# Reading an antibody interface, residue by residue

The starting design is an antibody Fv set against a largely helical face of a histidine-containing phosphotransfer protein from Dioscorea. All structures and binding changes here come from computation, not the lab.

Target: MASVQELKRSFADLKYSIAREKILNEVFDQLYEEGYDFASETITLFHSEAEKSLTELTARLDQEIVNFHMLEVVINRLKGSGLIIGAARLADACLTMATYCDASNKQGCVVSLNHVKEEYQLLMSKIESIRKLENEIIAAGGSI

Starting design: VH: EVQLQQSGAELVKAGASVKLSCPASGLTFTTNRIHWVKQRPEQGLEWIGRIYPSDGSTKFDPKFQGKATITADTSSNTAYLQLSSLTSEDTAVYYCARQFVLFLAYWGQGTTLTVSS VL: DIQMTQSSSSFSVSLGDRVTITCKATEDIKQLLAWYQQKPGSAPRLLISGAFLLQTGVPSRFSGSGSGKDYTLSITSLQTEDVATYYCQQVLRRPTTFGGGTKLEIK

This is the structural model for those sequences.
Amino acid sequence: MASVQELKRSFADLKYSIAREKILNEVFDQLYEEGYDFASETITLFHSEAEKSLTELTARLDQEIVNFHMLEVVINRLKGSGLIIGAARLADACLTMATYCDASNKQGCVVSLNHVKEEYQLLMSKIESIRKLENEIIAAGGSI
Amino acid sequence: EVQLQQSGAELVKAGASVKLSCPASGLTFTTNRIHWVKQRPEQGLEWIGRIYPSDGSTKFDPKFQGKATITADTSSNTAYLQLSSLTSEDTAVYYCARQFVLFLAYWGQGTTLTVSS
Amino acid sequence: DIQMTQSSSSFSVSLGDRVTITCKATEDIKQLLAWYQQKPGSAPRLLISGAFLLQTGVPSRFSGSGSGKDYTLSITSLQTEDVATYYCQQVLRRPTTFGGGTKLEIK
């Protein structure tokens, strides 16, 4: 059974690793300045909105005639959602797709959407690891 | 629909205190952060602070610590701003606003405070 | 603390003009910037969140852009109802801070 001190060290190491890989920036830490409940709710909202956005992007890009304006609207909403939680790499991937949408370049949109999905899956894997450690700390009587 | 129905204009003597109210409806009061913003005609918008009604925690701009107190009453869904030791510098319109994610998406109509000598 | 500067306090504008309002932060705010519109006698209205996302009901002639320390609000084809004061706000750190405002006046 890991102590609260050991768990908090593991948590700090994980956050340092995530920041070094630029997956999350200092904005993520600032969410916790509003309180753990706020950060948790904001991350949950991000997850829900991102899943909806990615589903819509996939469906729209699969259509025979692509509405690039609507694709750009949806990808920019996902970009904004990512910025709010500090997901800088995901936001950069979204920006790349947005430039292909602006150029009406379907193949560029297809390739860049795959990259957006890869960055999203990496991000959610890291967020899941963070949330698991948070739960372990709380269960051990610690606080975030 | 979110509504922030601020109390009416106040005329108060210098040196006194005043308590401004911001009853809120159309939202879950305890989980929504309420902000207070001061506006003098020549200085624009100044953030005073905010409260999280669930636990009563507050954050303030240092310029308002000692001047402003922010409280909330969860039974009446009302946030309050109390200003102490009033001076002419406190003459302003005071807004309450509800935070959505990180942004101030919903604003009350403002309460005009005039401090007389 | 992060300071926000809107270098122009007012612009004289004509209907149909393209108007660009600037806002500069003292440090990188990671696009965590809001734009507000305020008409005389009214509370501010959130127009743009996250530097570029238009709020529901905001006309498409409004747009926001920028990154790092430098941000802009643009209005294409200015309408009479756009005559107002515009404020930027950084929401990266507490205390959150506003720019000084930029007032549009019809000429």

H: and L: mark the antibody's heavy and light chains, each numbered sequentially. Residues without a prefix are the target's.

H:Arg33, H:Arg50 and L:Arg94 form salt bridges with Glu34, and L:Arg93 forms one with Glu26. CDR-H3 rests on Phe38 and Ile84, CDR-L1 meets Glu26, Val27 and Leu83, and CDR-L2 covers the helix around Gly80. Each mutant is built on and compared with the template, the best design so far.

## L:K30L

Q: Briefly, L:K30L and predicted binding?

A: It impairs it. In CDR-L1, leucine lies against Glu26 and Val27 just as lysine does. The likely cost is the loss of a positive charge beside acidic Glu26.

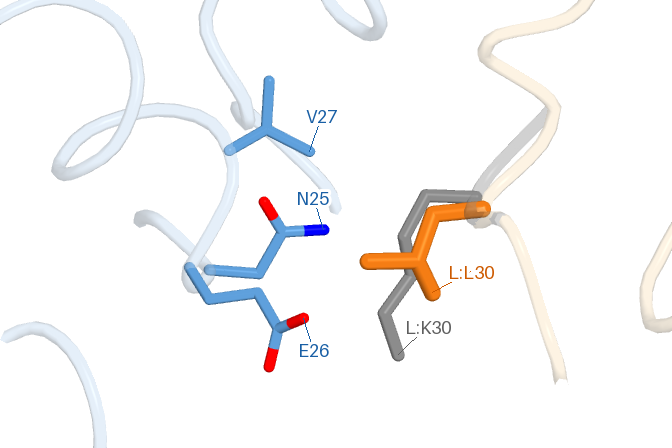
L:K30L beside Asn25, Glu26 and Val27, with the old side chain gray, the new one orange and the target's residues blue. The close-ups each come from a single predicted structure, whose polar contacts are dashed; the text counts only contacts that most of the models share.

## L:L32M

Q: What does L:L32M do to the modelled interaction?

A: It loosens it. Methionine keeps this CDR-L1 position's contact with Val27 and also reaches Ile84. The contacts do not explain the decline, though a more flexible side chain may settle less well.

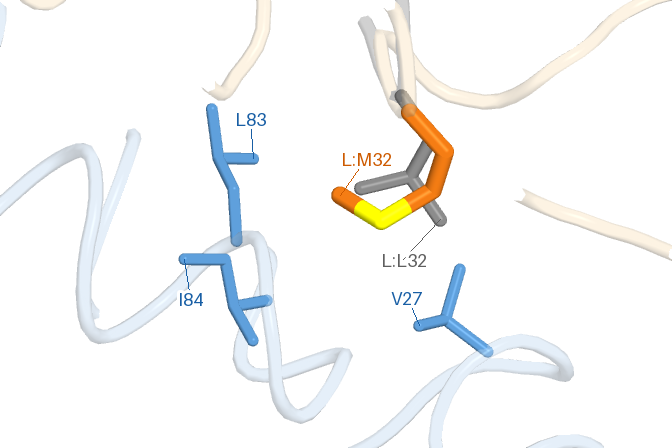
L:L32M with Val27, Leu83 and Ile84.

## L:K30R

Q: Could L:K30R give the binder a tighter hold?

A: No, the predicted hold stays similar. Arginine keeps the positive charge and the Val27 contact, and forms a salt bridge with Glu26. But L:Arg93 loses its own bridge to Glu26, so the exchange probably cancels out.

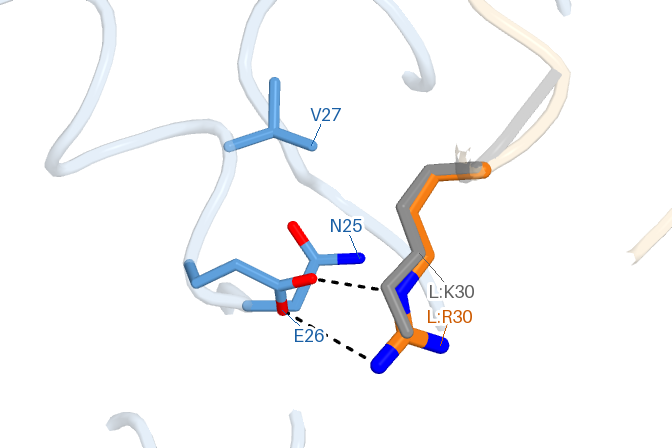
L:K30R with Asn25, Glu26 and Val27.

## L:F52W

Q: Which way does predicted affinity move with L:F52W?

A: Sharply downward. The CDR-L2 phenylalanine lies across Asn76, Lys79, Gly80 and Leu83, whereas tryptophan only grazes Lys79, although L:Leu53 picks up Arg77. Glycine leaves a shallow hollow on a helix, and this one seems to suit the smaller ring.

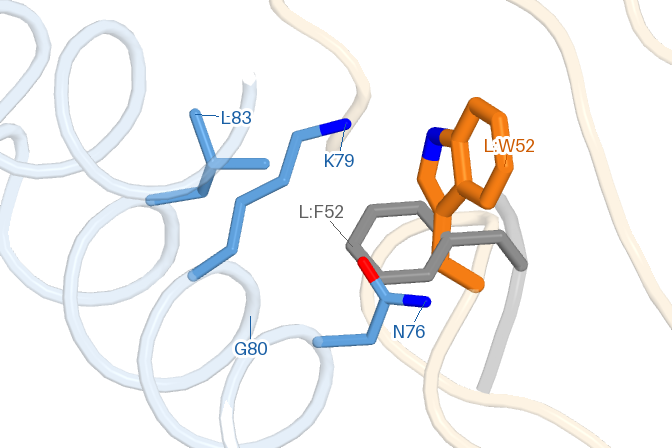
L:F52W with Asn76, Lys79, Gly80 and Leu83.

## L:Q31Y

Q: Is L:Q31Y likely to strengthen binding?

A: No, it is predicted to weaken it greatly. Tyrosine touches Leu83 from CDR-L1 as glutamine does, but H:Val101 loses Ile84 and L:Phe52 loses Asn76, while H:Leu102 gains Leu31. The bulky ring may shift how the whole antibody sits.

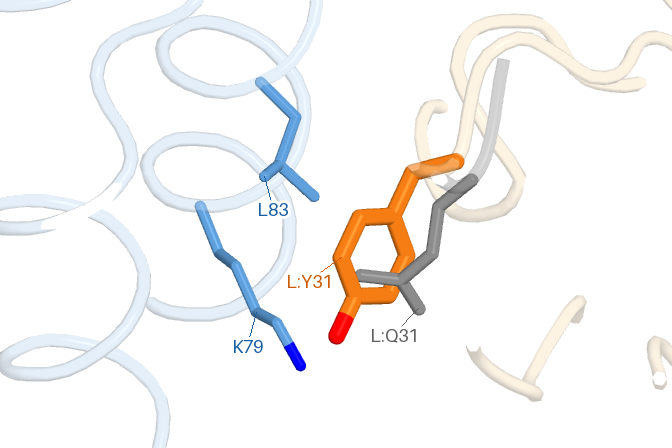
L:Q31Y with Lys79 and Leu83.

## L:R93Q

Q: In short, how does L:R93Q affect computed binding?

A: It impairs it. The CDR-L3 salt bridge to Glu26 disappears, and neutral glutamine finds no lasting contact. L:Lys30 takes over the bridge, but apparently cannot make up for the missing charge.

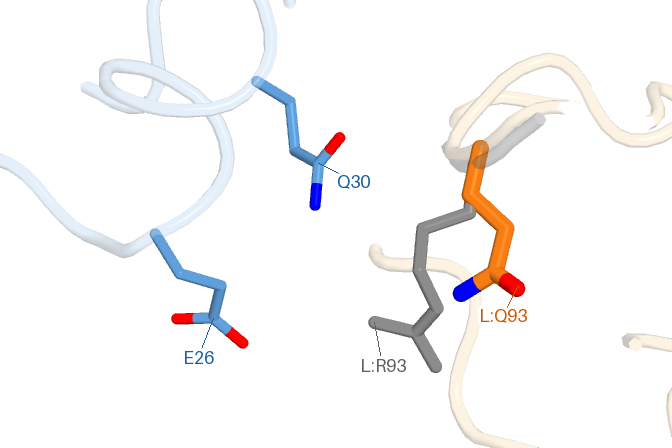
L:R93Q with Glu26 and Gln30.

## H:R50E

Q: What is H:R50E expected to do to the interaction?

A: It loosens it severely. Arginine in CDR-H2 pairs with Glu34, and glutamate would put like charges together. Repulsion is a reasonable inference, but the mutant's placement is too uncertain for its contacts to be read.

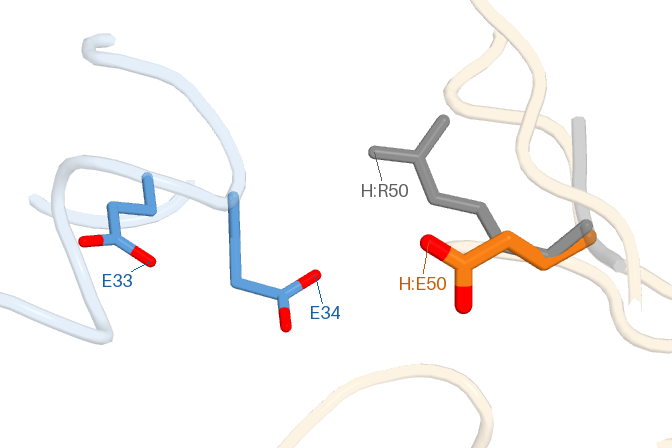
H:R50E with Glu33 and Glu34.

## H:L102W

Q: Could H:L102W tighten the grip on the target?

A: Yes, a tighter grip is predicted. From CDR-H3, leucine meets only Phe38. Tryptophan keeps that contact, spreads across Val27, Gln30, Leu31 and Ile84, and hydrogen-bonds to the Ile84 backbone. Its broad ring seems to fill a mostly hydrophobic pocket, with the ring NH available as a donor. This mutant becomes the template.

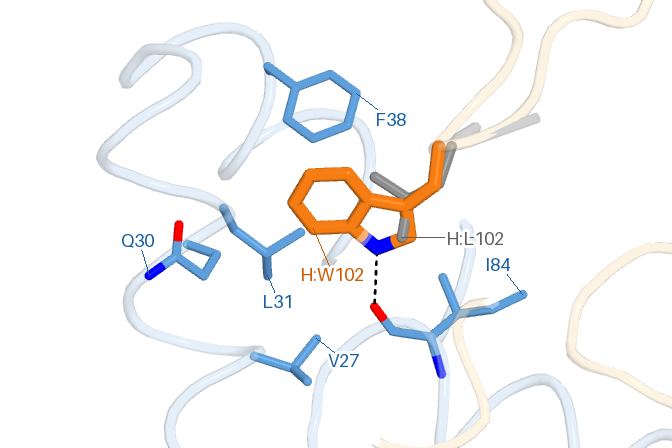
H:L102W with Val27, Gln30, Leu31, Phe38 and Ile84.

## L:K30I

Q: In which direction does L:K30I move the computed affinity?

A: Steeply downward. Lysine's contacts with Glu26 and Val27 give way to faint ones with Asn25, Val27 and Leu83. H:Trp102 gains Glu34, but L:Phe52 loses Leu83 and H:Lys59 loses its hydrogen bond to the Glu33 backbone. Taken with leucine and arginine, this suggests the position needs a long, positive side chain.

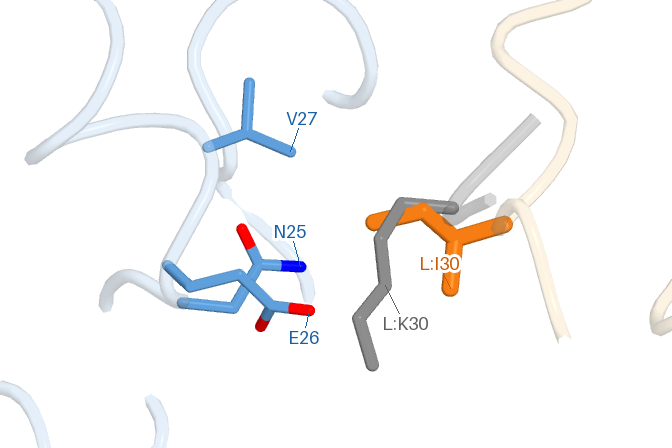
L:K30I with Asn25, Glu26 and Val27.

## L:L53H

Q: Should we expect L:L53H to strengthen binding?

A: No, it probably weakens it. In CDR-L2, histidine trades leucine's contact with Gly80 for Arg77, and neighbouring L:Phe52 loses Asn76 and Gly80. The polar ring may unsettle the loop's fit on this helix.

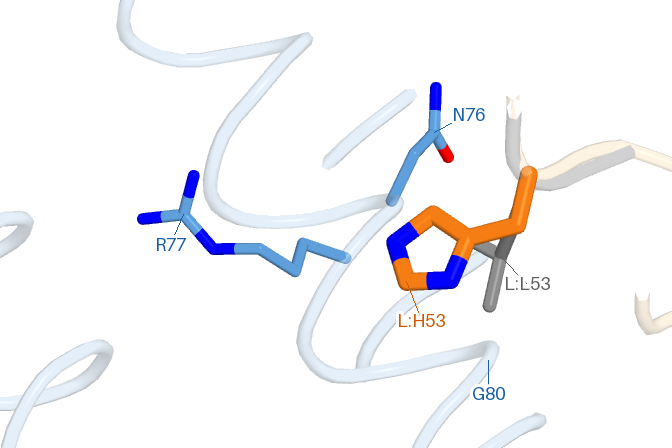
L:L53H with Asn76, Arg77 and Gly80.

## H:R33T

Q: Briefly, H:R33T and modelled binding?

A: Essentially no effect. The CDR-H1 arginine contacts Glu34 and Phe38, with a salt bridge to Glu34 and a hydrogen bond to its backbone. Threonine merely brushes Glu34, and H:Lys59 also releases Glu33. New contacts may compensate: H:Thr31 meets Glu41, while H:Tyr52 touches Phe38 and hydrogen-bonds to its backbone.

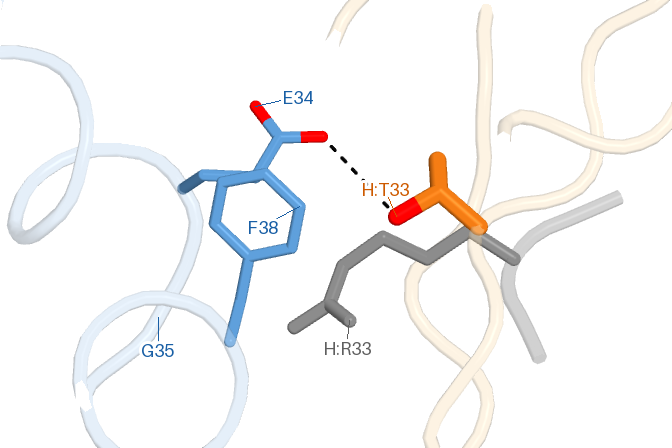
H:R33T with Glu34, Gly35 and Phe38.

## H:R33F

Q: What does H:R33F do to the predicted interaction?

A: It tightens it. Phenylalanine gives up arginine's polar bonds but stays against Glu34 and Phe38. H:Trp102 and L:Arg94 gain packing with Glu34, and L:Leu92 reaches Val27, while H:Lys59 loses Glu33 and H:Phe103 loses Ile84.

With H:Arg50 and L:Arg94 already paired to Glu34, the charge here seems dispensable. Threonine shows that removing it is not enough, so the gain plausibly comes from the aromatic ring. The template now carries H:R33F/H:L102W.

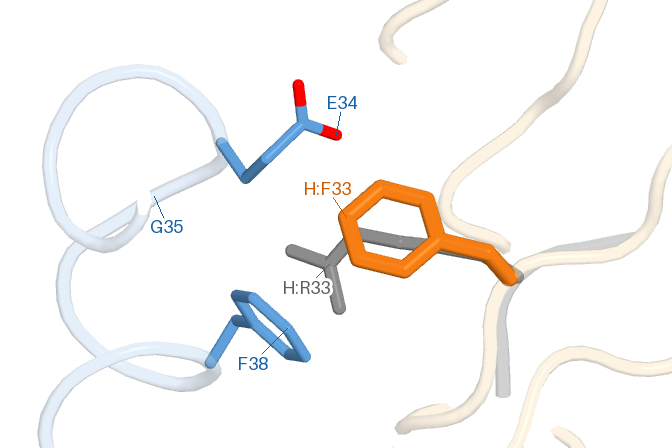
H:R33F with Glu34, Gly35 and Phe38.

## H:V101W

Q: Could H:V101W give a firmer hold?

A: No, the computed hold is looser. Tryptophan keeps the CDR-H3 valine's contact with Ile84 and adds Thr42, Leu45 and Phe46. H:Tyr52 gains Asp37, H:Phe100 gains Leu45 and H:Phe103 regains Ile84, while L:Leu92 loses Val27. The contacts do not account for this result: touching more of the target need not mean fitting it better.

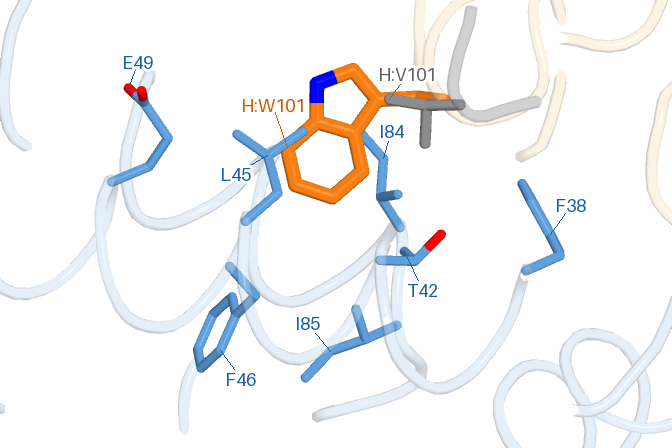
H:V101W with Phe38, Thr42, Leu45, Phe46 and Ile84.

## H:Y52P

Q: Where does predicted affinity go with H:Y52P?

A: It stays about where it is. The CDR-H2 tyrosine only skims Asp37, and proline makes no persistent contact, so there is probably little to lose. Elsewhere, H:Thr31 gains Glu41 and H:Phe103 gains Ile84, while L:Arg94 loses its packing against Glu34.

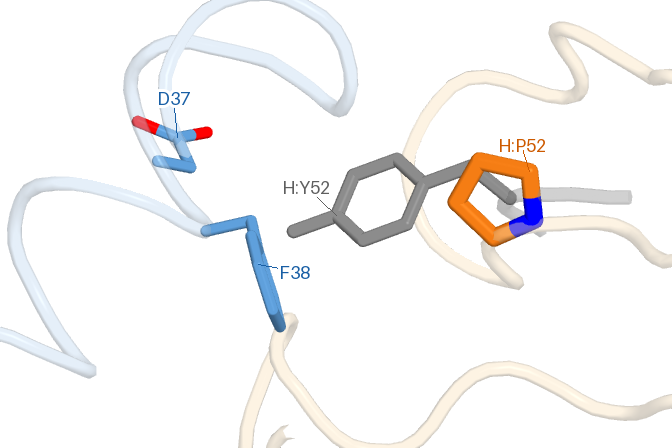
H:Y52P with Asp37 and Phe38.

## H:W102V

Q: Is H:W102V likely to strengthen binding?

A: No, weaker binding is expected. Of tryptophan's many partners, valine touches only Ile84, and the backbone hydrogen bond is gone. L:Phe52 also loses Gly80, though H:Thr31, H:Phe103 and L:Leu53 add contacts. Like leucine, valine appears too small for the pocket.

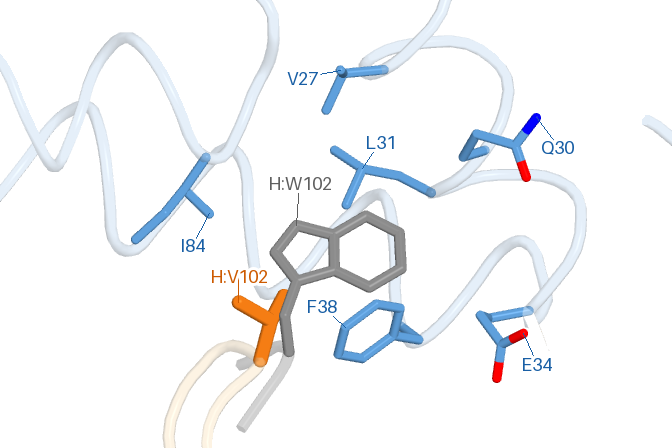
H:W102V with Val27, Gln30, Leu31, Glu34, Phe38 and Ile84.

## L:F52W on the H:R33F/H:L102W template

Q: In brief, L:F52W and predicted binding on this template?

A: It impairs it. Tryptophan again trades phenylalanine's broad footprint for a glancing touch on Lys79, although H:Phe103 recovers Ile84. The same loss on different templates points to a local misfit.

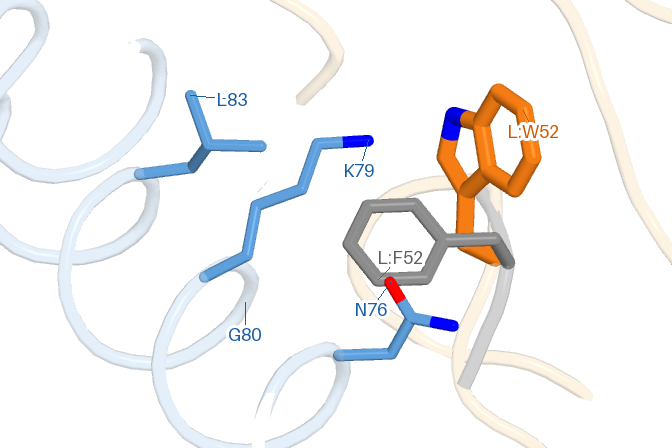
L:F52W with Asn76, Lys79, Gly80 and Leu83.

## What this target wants

The best design carries H:R33F/H:L102W. It is predicted to bind better than the starting design, and its interface is modelled with confidence.

Final design: VH: EVQLQQSGAELVKAGASVKLSCPASGLTFTTNFIHWVKQRPEQGLEWIGRIYPSDGSTKFDPKFQGKATITADTSSNTAYLQLSSLTSEDTAVYYCARQFVWFLAYWGQGTTLTVSS VL: DIQMTQSSSSFSVSLGDRVTITCKATEDIKQLLAWYQQKPGSAPRLLISGAFLLQTGVPSRFSGSGSGKDYTLSITSLQTEDVATYYCQQVLRRPTTFGGGTKLEIK

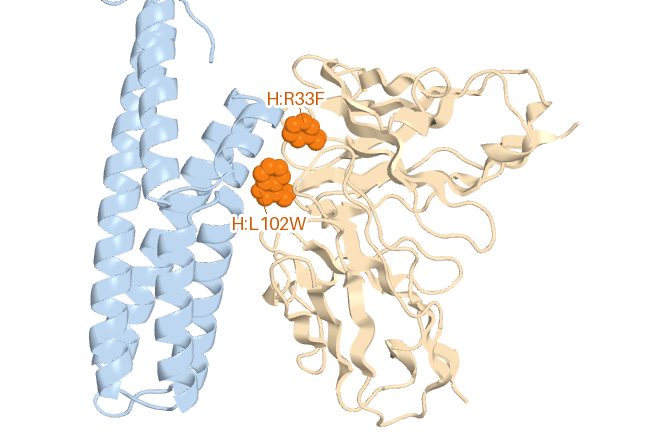
The whole final complex, with the target pale blue, the binder pale orange and the side chains that differ from the start as orange spheres.

The predictions favor an aromatic core: H:Trp102 in the pocket lined by Val27, Leu31, Phe38 and Ile84, and H:Phe33 against Glu34 and Phe38. Around it they favor positive charge, with H:Arg50 and the untested L:Arg94 facing Glu34, and L:Arg93 plus lysine or arginine at L:30 facing Glu26. On the Gly80 helix they prefer L:Phe52, supported by L:Leu53.

They disfavor an acid at H:50, uncharged replacements at L:30 or L:93, and a small aliphatic side chain at H:102. Bulk is not a general remedy either: L:Gln31, L:Leu32, L:Phe52 and H:Val101 are each predicted to do better than the longer or larger side chain tried in their place.